Biochemist: The target is a nucleotidyltransferase domain protein from Campylobacter hominis, possibly just one domain of it: MDNVILPKNTQKELIDIIVKFNPKEIWIFGSFAKGEAKFSSDIDLFIVQKKNCIISHKAVILLRKELNEFGKKYGLEIDVFYDTKKGIKNKILHNDEFYISVFSNAAKIYDTKSSSLSEILKQNSFFHKIWLKFYNFFKTLKEKICKT

Our starting design is a 71-residue minibinder: MRIVFFRSAREAYRVYKRYRRRFPDAALFSFRGFYVVVFGSRDYTEEELDDYLYYVRQRSGDGFYEVVVDD

Computed backbone of the complex, before any changes:
């Protein structure tokens, strides 16, 4: 099930623009996903590329132009980050602080398939809580060892 | 055209957000374990990026690695 983070018609328009470029998934992260957005806030998008699909430079330029026009229409600025599903999973598994930060509160707004990264990340607050418990536990142990 | 390679996603994102207002066609994406910010509209291929990365990978310094490409 995909989330509604922006006004329903606005979010649909945004998705319609991006799906022309054949993404696997679209995620909102940052202030809008956290419910902390202000008038001047950027919409932070993470576009998950399909496996074995390379975003051509022409496609990136055209998408940027359409997103800029959308942003002018609504008085918003749109930031876009691209990665594959494999790349995202690899970064999270290797404790990349940026990717963990992005996906800790990210909301998926589009998916081409039912099986997805979102099923793993919907459970991410559970696994994140478990991971934080392990992290804090080992951090505490390391601090005691260093002091002795 | 400038193609900038970062080892840090956070630094790549920071640079992208900092300059995208001046360069509205800027793009940010991951490639082969690096994070790439492109400023410019010249077309490029996966092979070109791999060629640039061959030299970028041989550097051990901090920060980012910039490639200036003629239009």
């Amino acid at each position: 099930m995909d989330n509604v983070i922006l006004p329903k018609n606005t979010q649909k328009e945004l998705i319609d623009i991006i799906v022309k470029f054949n993404p696997k998934e679209i995620w909102i992260f940052g202030s809008f996903a956290k419910g902390e957005a202000k008038f001047s806030s950027d919409i932070d998008l993470f576009i998950v590329q399909k496996k074995n699909c390379i975003i051509s430079h022409k496609a990136v330029i055209l998408l940027r132009k359409e997103l800029n026009e959308f942003g002018k229409k609504y008085g918003l600025e749109i930031d876009v980050f691209y990665d594959t599903k494999k790349g995202i999973k690899n970064k999270i598994l290797h404790n990349d602080e940026f990717y963990i930060s992005v996906f800790s509160n990210a909301a998926k707004i589009y998916d081409t398939k039912s099986s997805s990264l979102s099923e793993i990340l919907k459970q991410n607050s559970f696994f994140h809580k478990i991971w934080l418990k392990f992290y804090n536990f080992f951090k505490t142990l390391k601090e005691k060892i260093c002091k002795t | 055209m400038r193609i900038v390679f970062f080892r840090s996603a956070r630094e790549a994102y920071r640079v992208y957000k900092r300059y995208r207002r001046r360069f509205p066609d800027a793009a940010l994406f991951s490639f082969r374990g690096f994070y790439v910010v492109v400023f410019g509209s010249r077309d490029y291929t996966e092979e070109e990026l791999d060629d640039y990365l061959y030299y970028v990978r041989q550097r051990s310094g901090d920060g980012f690695y910039e490639v200036v490409v003629d239009d």

What is the site like?

Structural biologist: It spans helices, strands and loops, mixing charged and aromatic side chains. The starting design has no reliable placement on it. Every structure and binding effect here is a computed judgment from a model of the interface, not a measurement.

Biochemist: Each mutant is compared with the parent, the best design so far. Should I expect R10K+D25I, in the binder's first helix and a loop, to leave binding intact or change it?

Structural biologist: Change it, for the worse, the prediction says. Neither design docks convincingly, so no contact explains why.

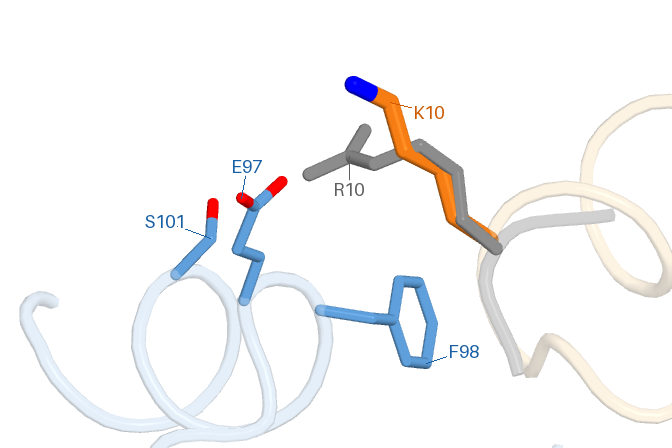
R10K near target E97, F98 and S101, with the old side chain gray, the new one orange and target residues blue. Dashes in these pictures mark polar contacts in a single prediction; the text counts only contacts that most of the models share.

Biochemist: P24E+L28D puts acids in a loop and the second strand, where no contacts can be assigned. Is it likely to strengthen binding?

Structural biologist: No, it is predicted to weaken it. The placement stays uncertain. Aspartate generally suits strands poorly, but the substitutions can't be separated.

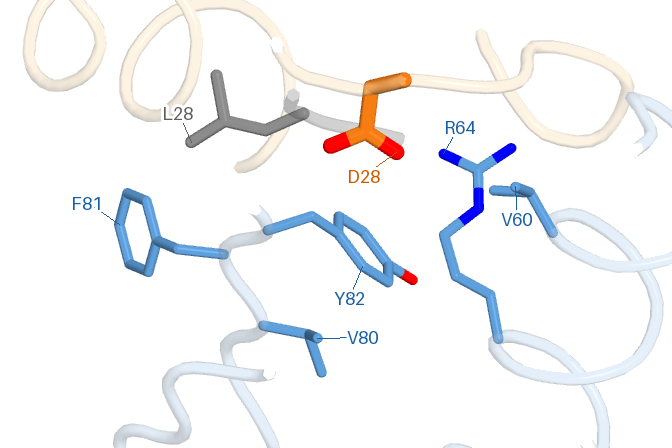
L28D with target V60, R64, V80, F81 and Y82.

Biochemist: Would D25S alone, removing that loop's acid, be predicted to bind weaker than the parent, or stronger?

Structural biologist: Weaker, most likely, going by the model. There is still no trustworthy interface from which to read a cause.

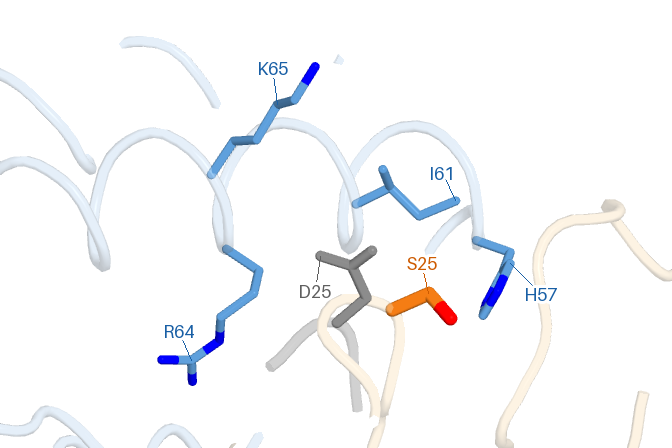
D25S with target H57, I61, R64 and K65.

Biochemist: K17E reverses a charge on the first helix. Does this mutant hold onto the target as well as before?

Structural biologist: No, it is expected to hold on less well. It may lose a useful positive charge, though neither model settles into a position that would show this.

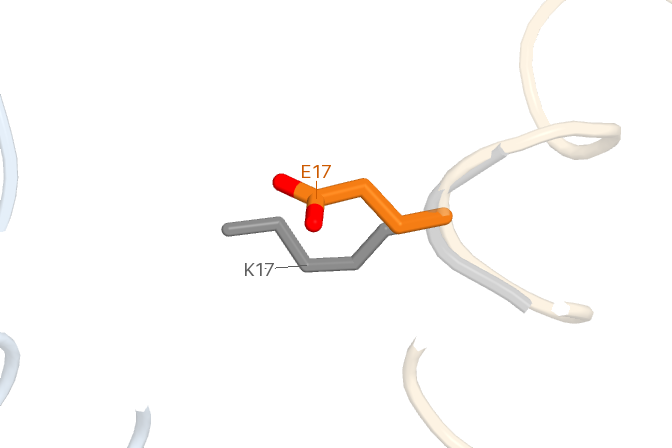
K17E, with the old binder laid onto the new pose and no target residue close enough to draw.

Biochemist: Y35, in the third strand, has no known partners either. Does Y35F make the binder stickier?

Structural biologist: Yes, far stickier in the prediction, and it becomes the parent. The binder now docks convincingly, with F35 against target F81, K91 and Y99. A ring without a hydroxyl plausibly settles more easily among those aromatics and the lysine's hydrocarbon stem.

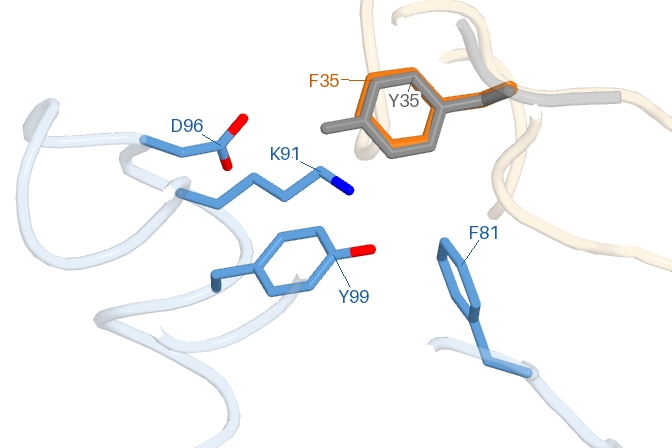
Y35F with target F81, K91, D96 and Y99.

Biochemist: Loop residue D62 makes no lasting contact with the target. Which direction does binding move with D62E?

Structural biologist: Nowhere; the computed binding stays flat. E62 also finds no regular partner. Binder E46 gains a hydrogen bond to the backbone of target I54, without evident benefit, so the parent stays.

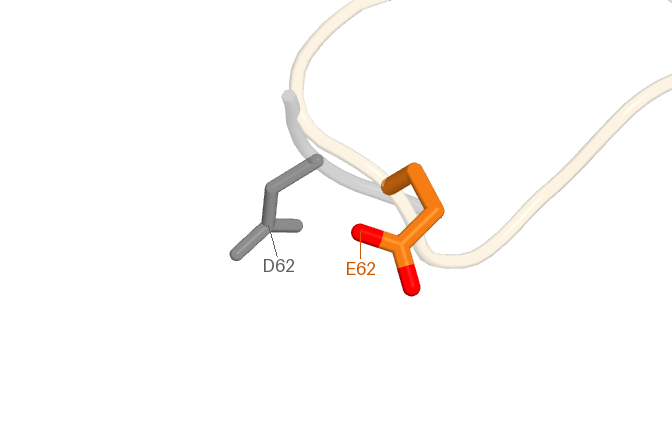
D62E, with no target residue close enough to draw.

Biochemist: Y13, on the first helix, rests against target F29 and F98 and hydrogen-bonds to target D44. Should I expect Y13W to leave binding intact or change it?

Structural biologist: Change it, for the better, as modelled. W13 gives up that hydrogen bond but lies against target F29, D44, D79, F81 and F98. The broader ring probably fills this partly aromatic surface more completely. We carry it forward.

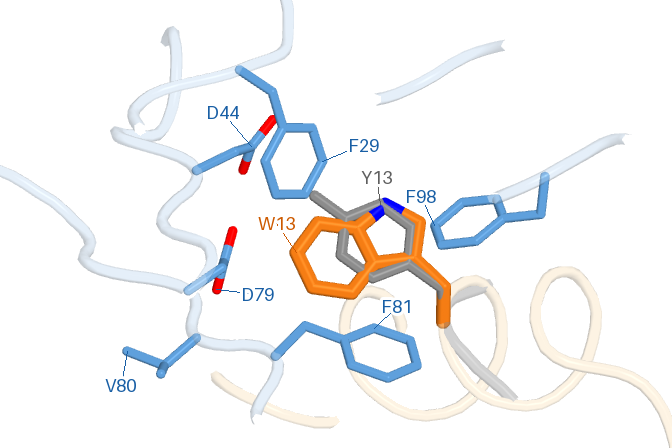
Y13W with target F29, D44, D79, V80, F81 and F98.

Biochemist: On the same helix, R20 forms a salt bridge with target D79, while loop residue A26 grazes target R64. Is R20Y+A26T likely to strengthen binding?

Structural biologist: No, it is predicted to weaken it greatly. Y20 has no stable partner, and T26 only brushes target V60 and R64. Binder K17 loses its bridge to D79, and binder Y16 its hydrogen bond to the target's V80 backbone. Binder R21 picks up target D42 and D79, and binder A27 meets target V60, apparently without compensating. The disturbed polar network may be responsible, but neither substitution can be singled out.

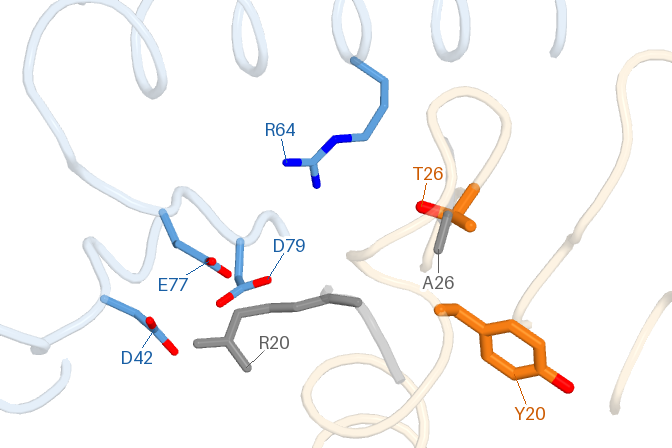
R20Y+A26T with target D42, R64, E77 and D79.

Biochemist: L28, in the second strand, leans on target F81 and makes a backbone hydrogen bond with target Y82. Would L28V be expected to bind weaker than the parent, or stronger?

Structural biologist: Weaker, most likely, as computed. V28 keeps both interactions, so the cause is unclear. Binder W13 gains target V80 while binder Y44 leaves target H57, suggesting that the shorter, branched side chain shifts how the binder sits.

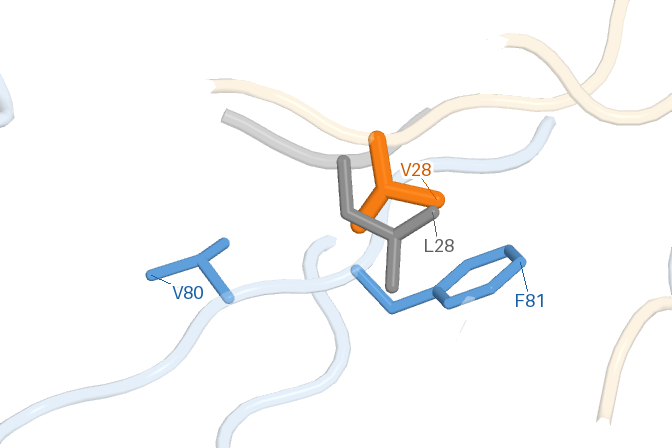
L28V with target V80 and F81.

Biochemist: S30, in that strand, pairs backbones with target Y82, touches target D83 and hydrogen-bonds to target K91. V38, in the third strand, has no persistent contact. Does S30Q+V38T hold on as well as before?

Structural biologist: Yes, and even better, by prediction, so this is the new parent. Q30 hydrogen-bonds to target D83, Y99 and the Y82 backbone, while T38 skims target H57. Binder W13 gains target V80, binder R21 bridges to target D42, and binder F29 moves from target I54 to H57. Binder L28 loses its backbone bond, and F35 its contact with target Y99. Glutamine's longer polar reach may help, but the credit belongs to the pair.

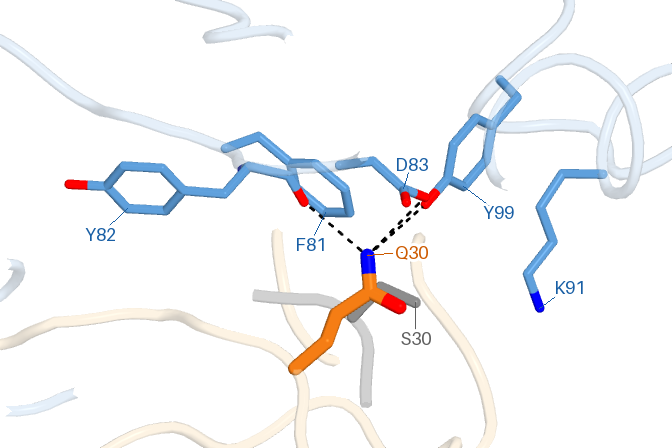
S30Q with target F81, Y82, D83, K91 and Y99.

Biochemist: D70, in the binder's tail, has no regular target partner. Does D70N make it stickier?

Structural biologist: No, about equally sticky in the model. N70 is just as uninvolved, so this charge seems unimportant. The parent stays.

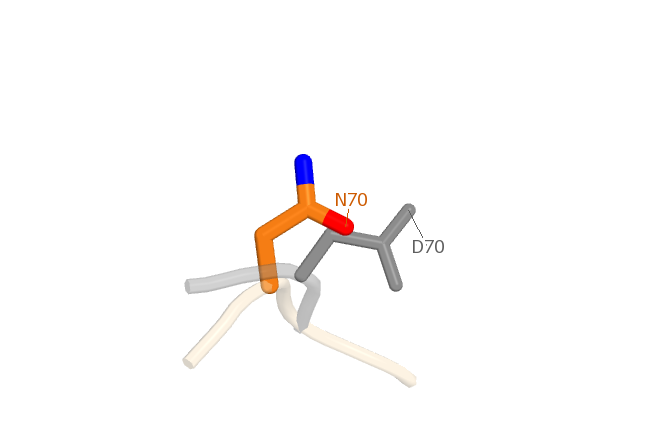
D70N, with no target residue close enough to draw.

Biochemist: R20 now bridges to target E77 and D79, hydrogen-bonds to the target's I78 backbone and presses against the like-charged target R64. F35 sits on target F81 and K91. Which direction does binding move with R20F+F35Y?

Structural biologist: Nowhere; it is predicted to stay flat, so we keep the parent. F20 has no lasting contact, and binder Y16 loses target D79 and V80. But binder R21 takes over E77 and D79, and its backbone bonds to R64, which may offset those losses. Y35 stays on F81 and hydrogen-bonds to K91. So R20 isn't indispensable, and tyrosine can fit at 35 in this setting, although opposing effects could be cancelling.

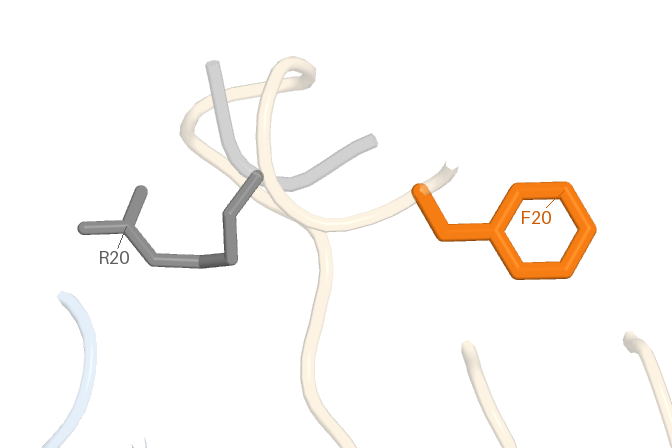
R20F, with the old binder laid onto the new pose and no target residue close enough to draw.

Biochemist: Loop residue S41 grazes target I61, and its neighbor R42 grazes target H57 and I61. Should I expect S41A+R42E to leave binding intact or change it?

Structural biologist: Leave it intact, according to the prediction. The new residues make the same glancing contacts, probably too light to matter. The parent is unchanged.

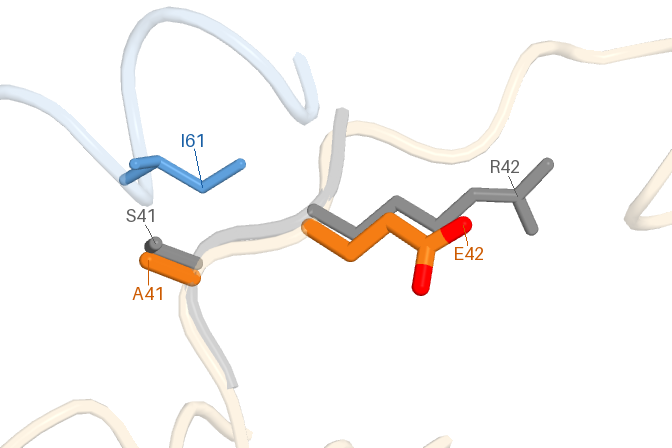
S41A+R42E with target I61.

Biochemist: R10, on the first helix, lies against target E97 and F98 and forms a salt bridge with E97. Is R10L likely to strengthen binding?

Structural biologist: No, it is predicted to be neutral, and we keep arginine. L10 still touches both residues but cannot form the bridge, which suggests that the charge pair adds little.

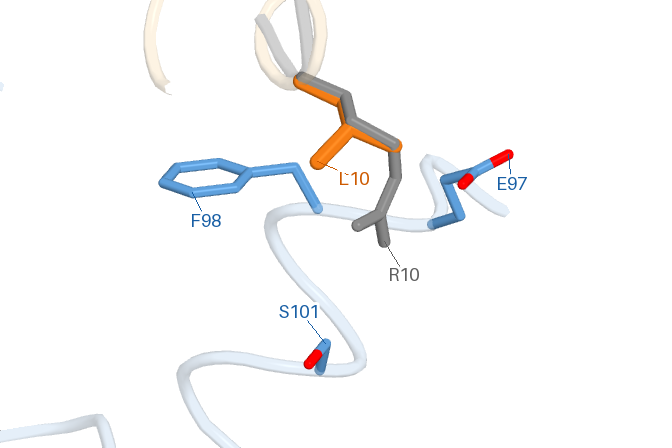
R10L with target E97, F98 and S101.

Biochemist: Take R42E alone, where the arginine brushes target H57 and I61. Would it be predicted to bind weaker than the parent, or stronger?

Structural biologist: Probably neither; the predictions are roughly equal, and R42 stays. Glutamate brushes the same residues, so this edge appears indifferent to the charge.

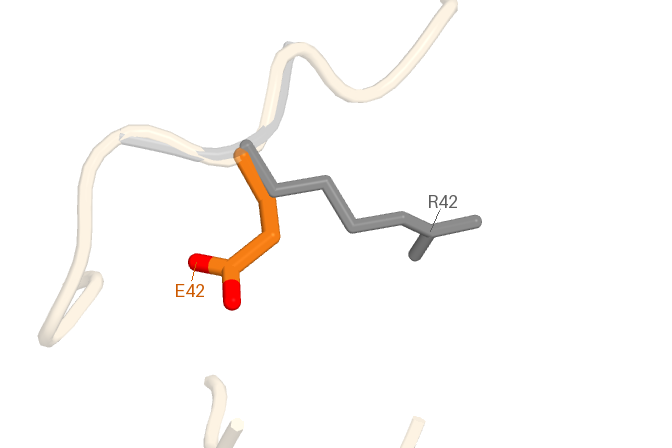
R42E, with no target residue close enough to draw.

Biochemist: And S41A alone, where the serine just reaches target I61? Does it hold on as well as before?

Structural biologist: Yes, just as well, as computed. A41 skims target I61 and K65, and the hydroxyl seems dispensable. With no gain, the parent stands.

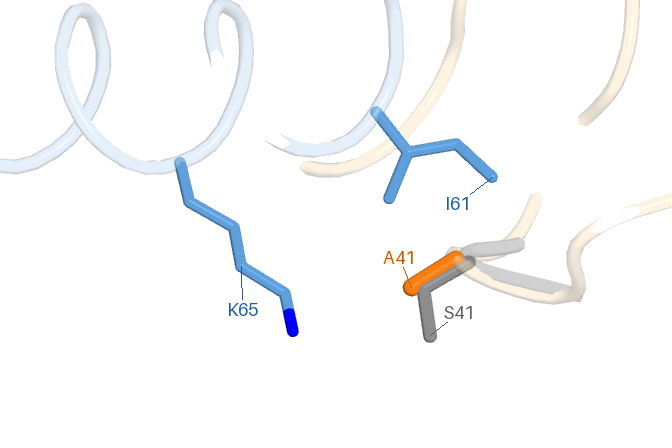
S41A with target I61 and K65.

Biochemist: Y16, on the first helix, rests on target D79 and hydrogen-bonds to target R64 and the V80 backbone. Does Y16F make the binder stickier?

Structural biologist: No, it is expected to be about equally sticky, so Y16 stays. F16 keeps the D79 contact but loses the hydrogen bonds, and binder R21 loses its bridge to target D42. Those bonds may do little more than replace bonds to water.

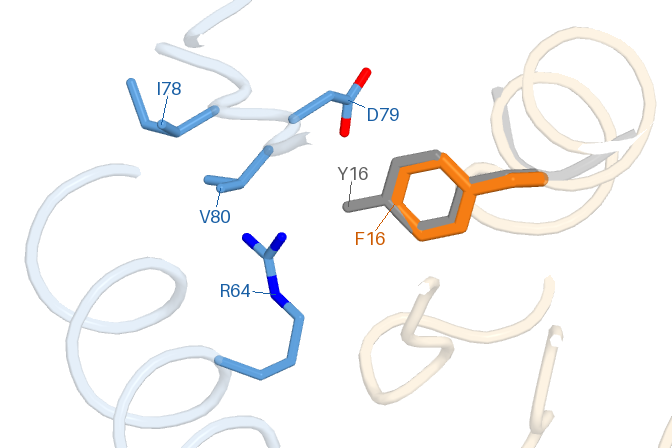
Y16F with target R64, I78, D79 and V80.

Biochemist: Back to R10, with its bridge to target E97 and contact with target F98. Which direction does binding move with R10E?

Structural biologist: Nowhere; the modelled binding stays flat. E10 loses those interactions and sits near the like-charged E97. As with leucine, the result suggests that this position contributes little.

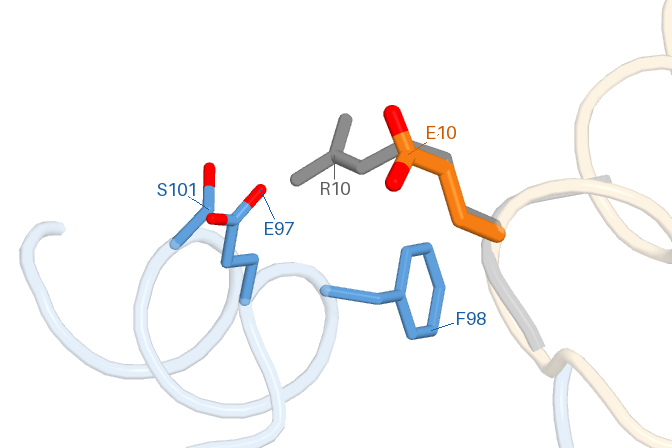
R10E with target E97, F98 and S101.

Biochemist: Which design is best overall?

Structural biologist: The one carrying Y13W+S30Q+Y35F+V38T, which has a confidently modelled interface and is predicted to bind far better than the start: MRIVFFRSAREAWRVYKRYRRRFPDAALFQFRGFFVVTFGSRDYTEEELDDYLYYVRQRSGDGFYEVVVDD

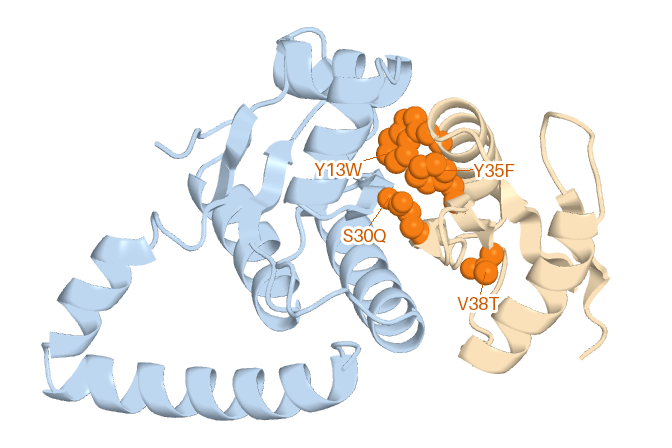
The whole final complex, with the target pale blue, the binder pale orange and side chains that differ from the start as orange spheres.

Biochemist: So what does this target want from a binder?

Structural biologist: The predictions favor covering the aromatic patch of target F29, F81, F98 and Y99. That means tryptophan at binder position 13, leucine at 28 and a ring at 35, with A9 nestled alongside. Phenylalanine at 35 first gave a convincing interface, though tyrosine was later tolerated together with R20F. They also favor glutamine at 30, reaching target Y82, D83 and Y99, in combination with threonine at 38.

Binder K17, R20 and R21 supply positive charge to the acidic patch of target D42, D44, E77 and D79, and the arginines seem able to share that job. Binder positions 10, 41, 42, 62 and 70 tolerate the substitutions tried on a docked parent, and Y16 can spare its hydroxyl.

The predictions argue against valine at 28 and especially R20Y+A26T. K17E, D25S, R10K+D25I and P24E+L28D also look best avoided, though they were judged without a reliable pose.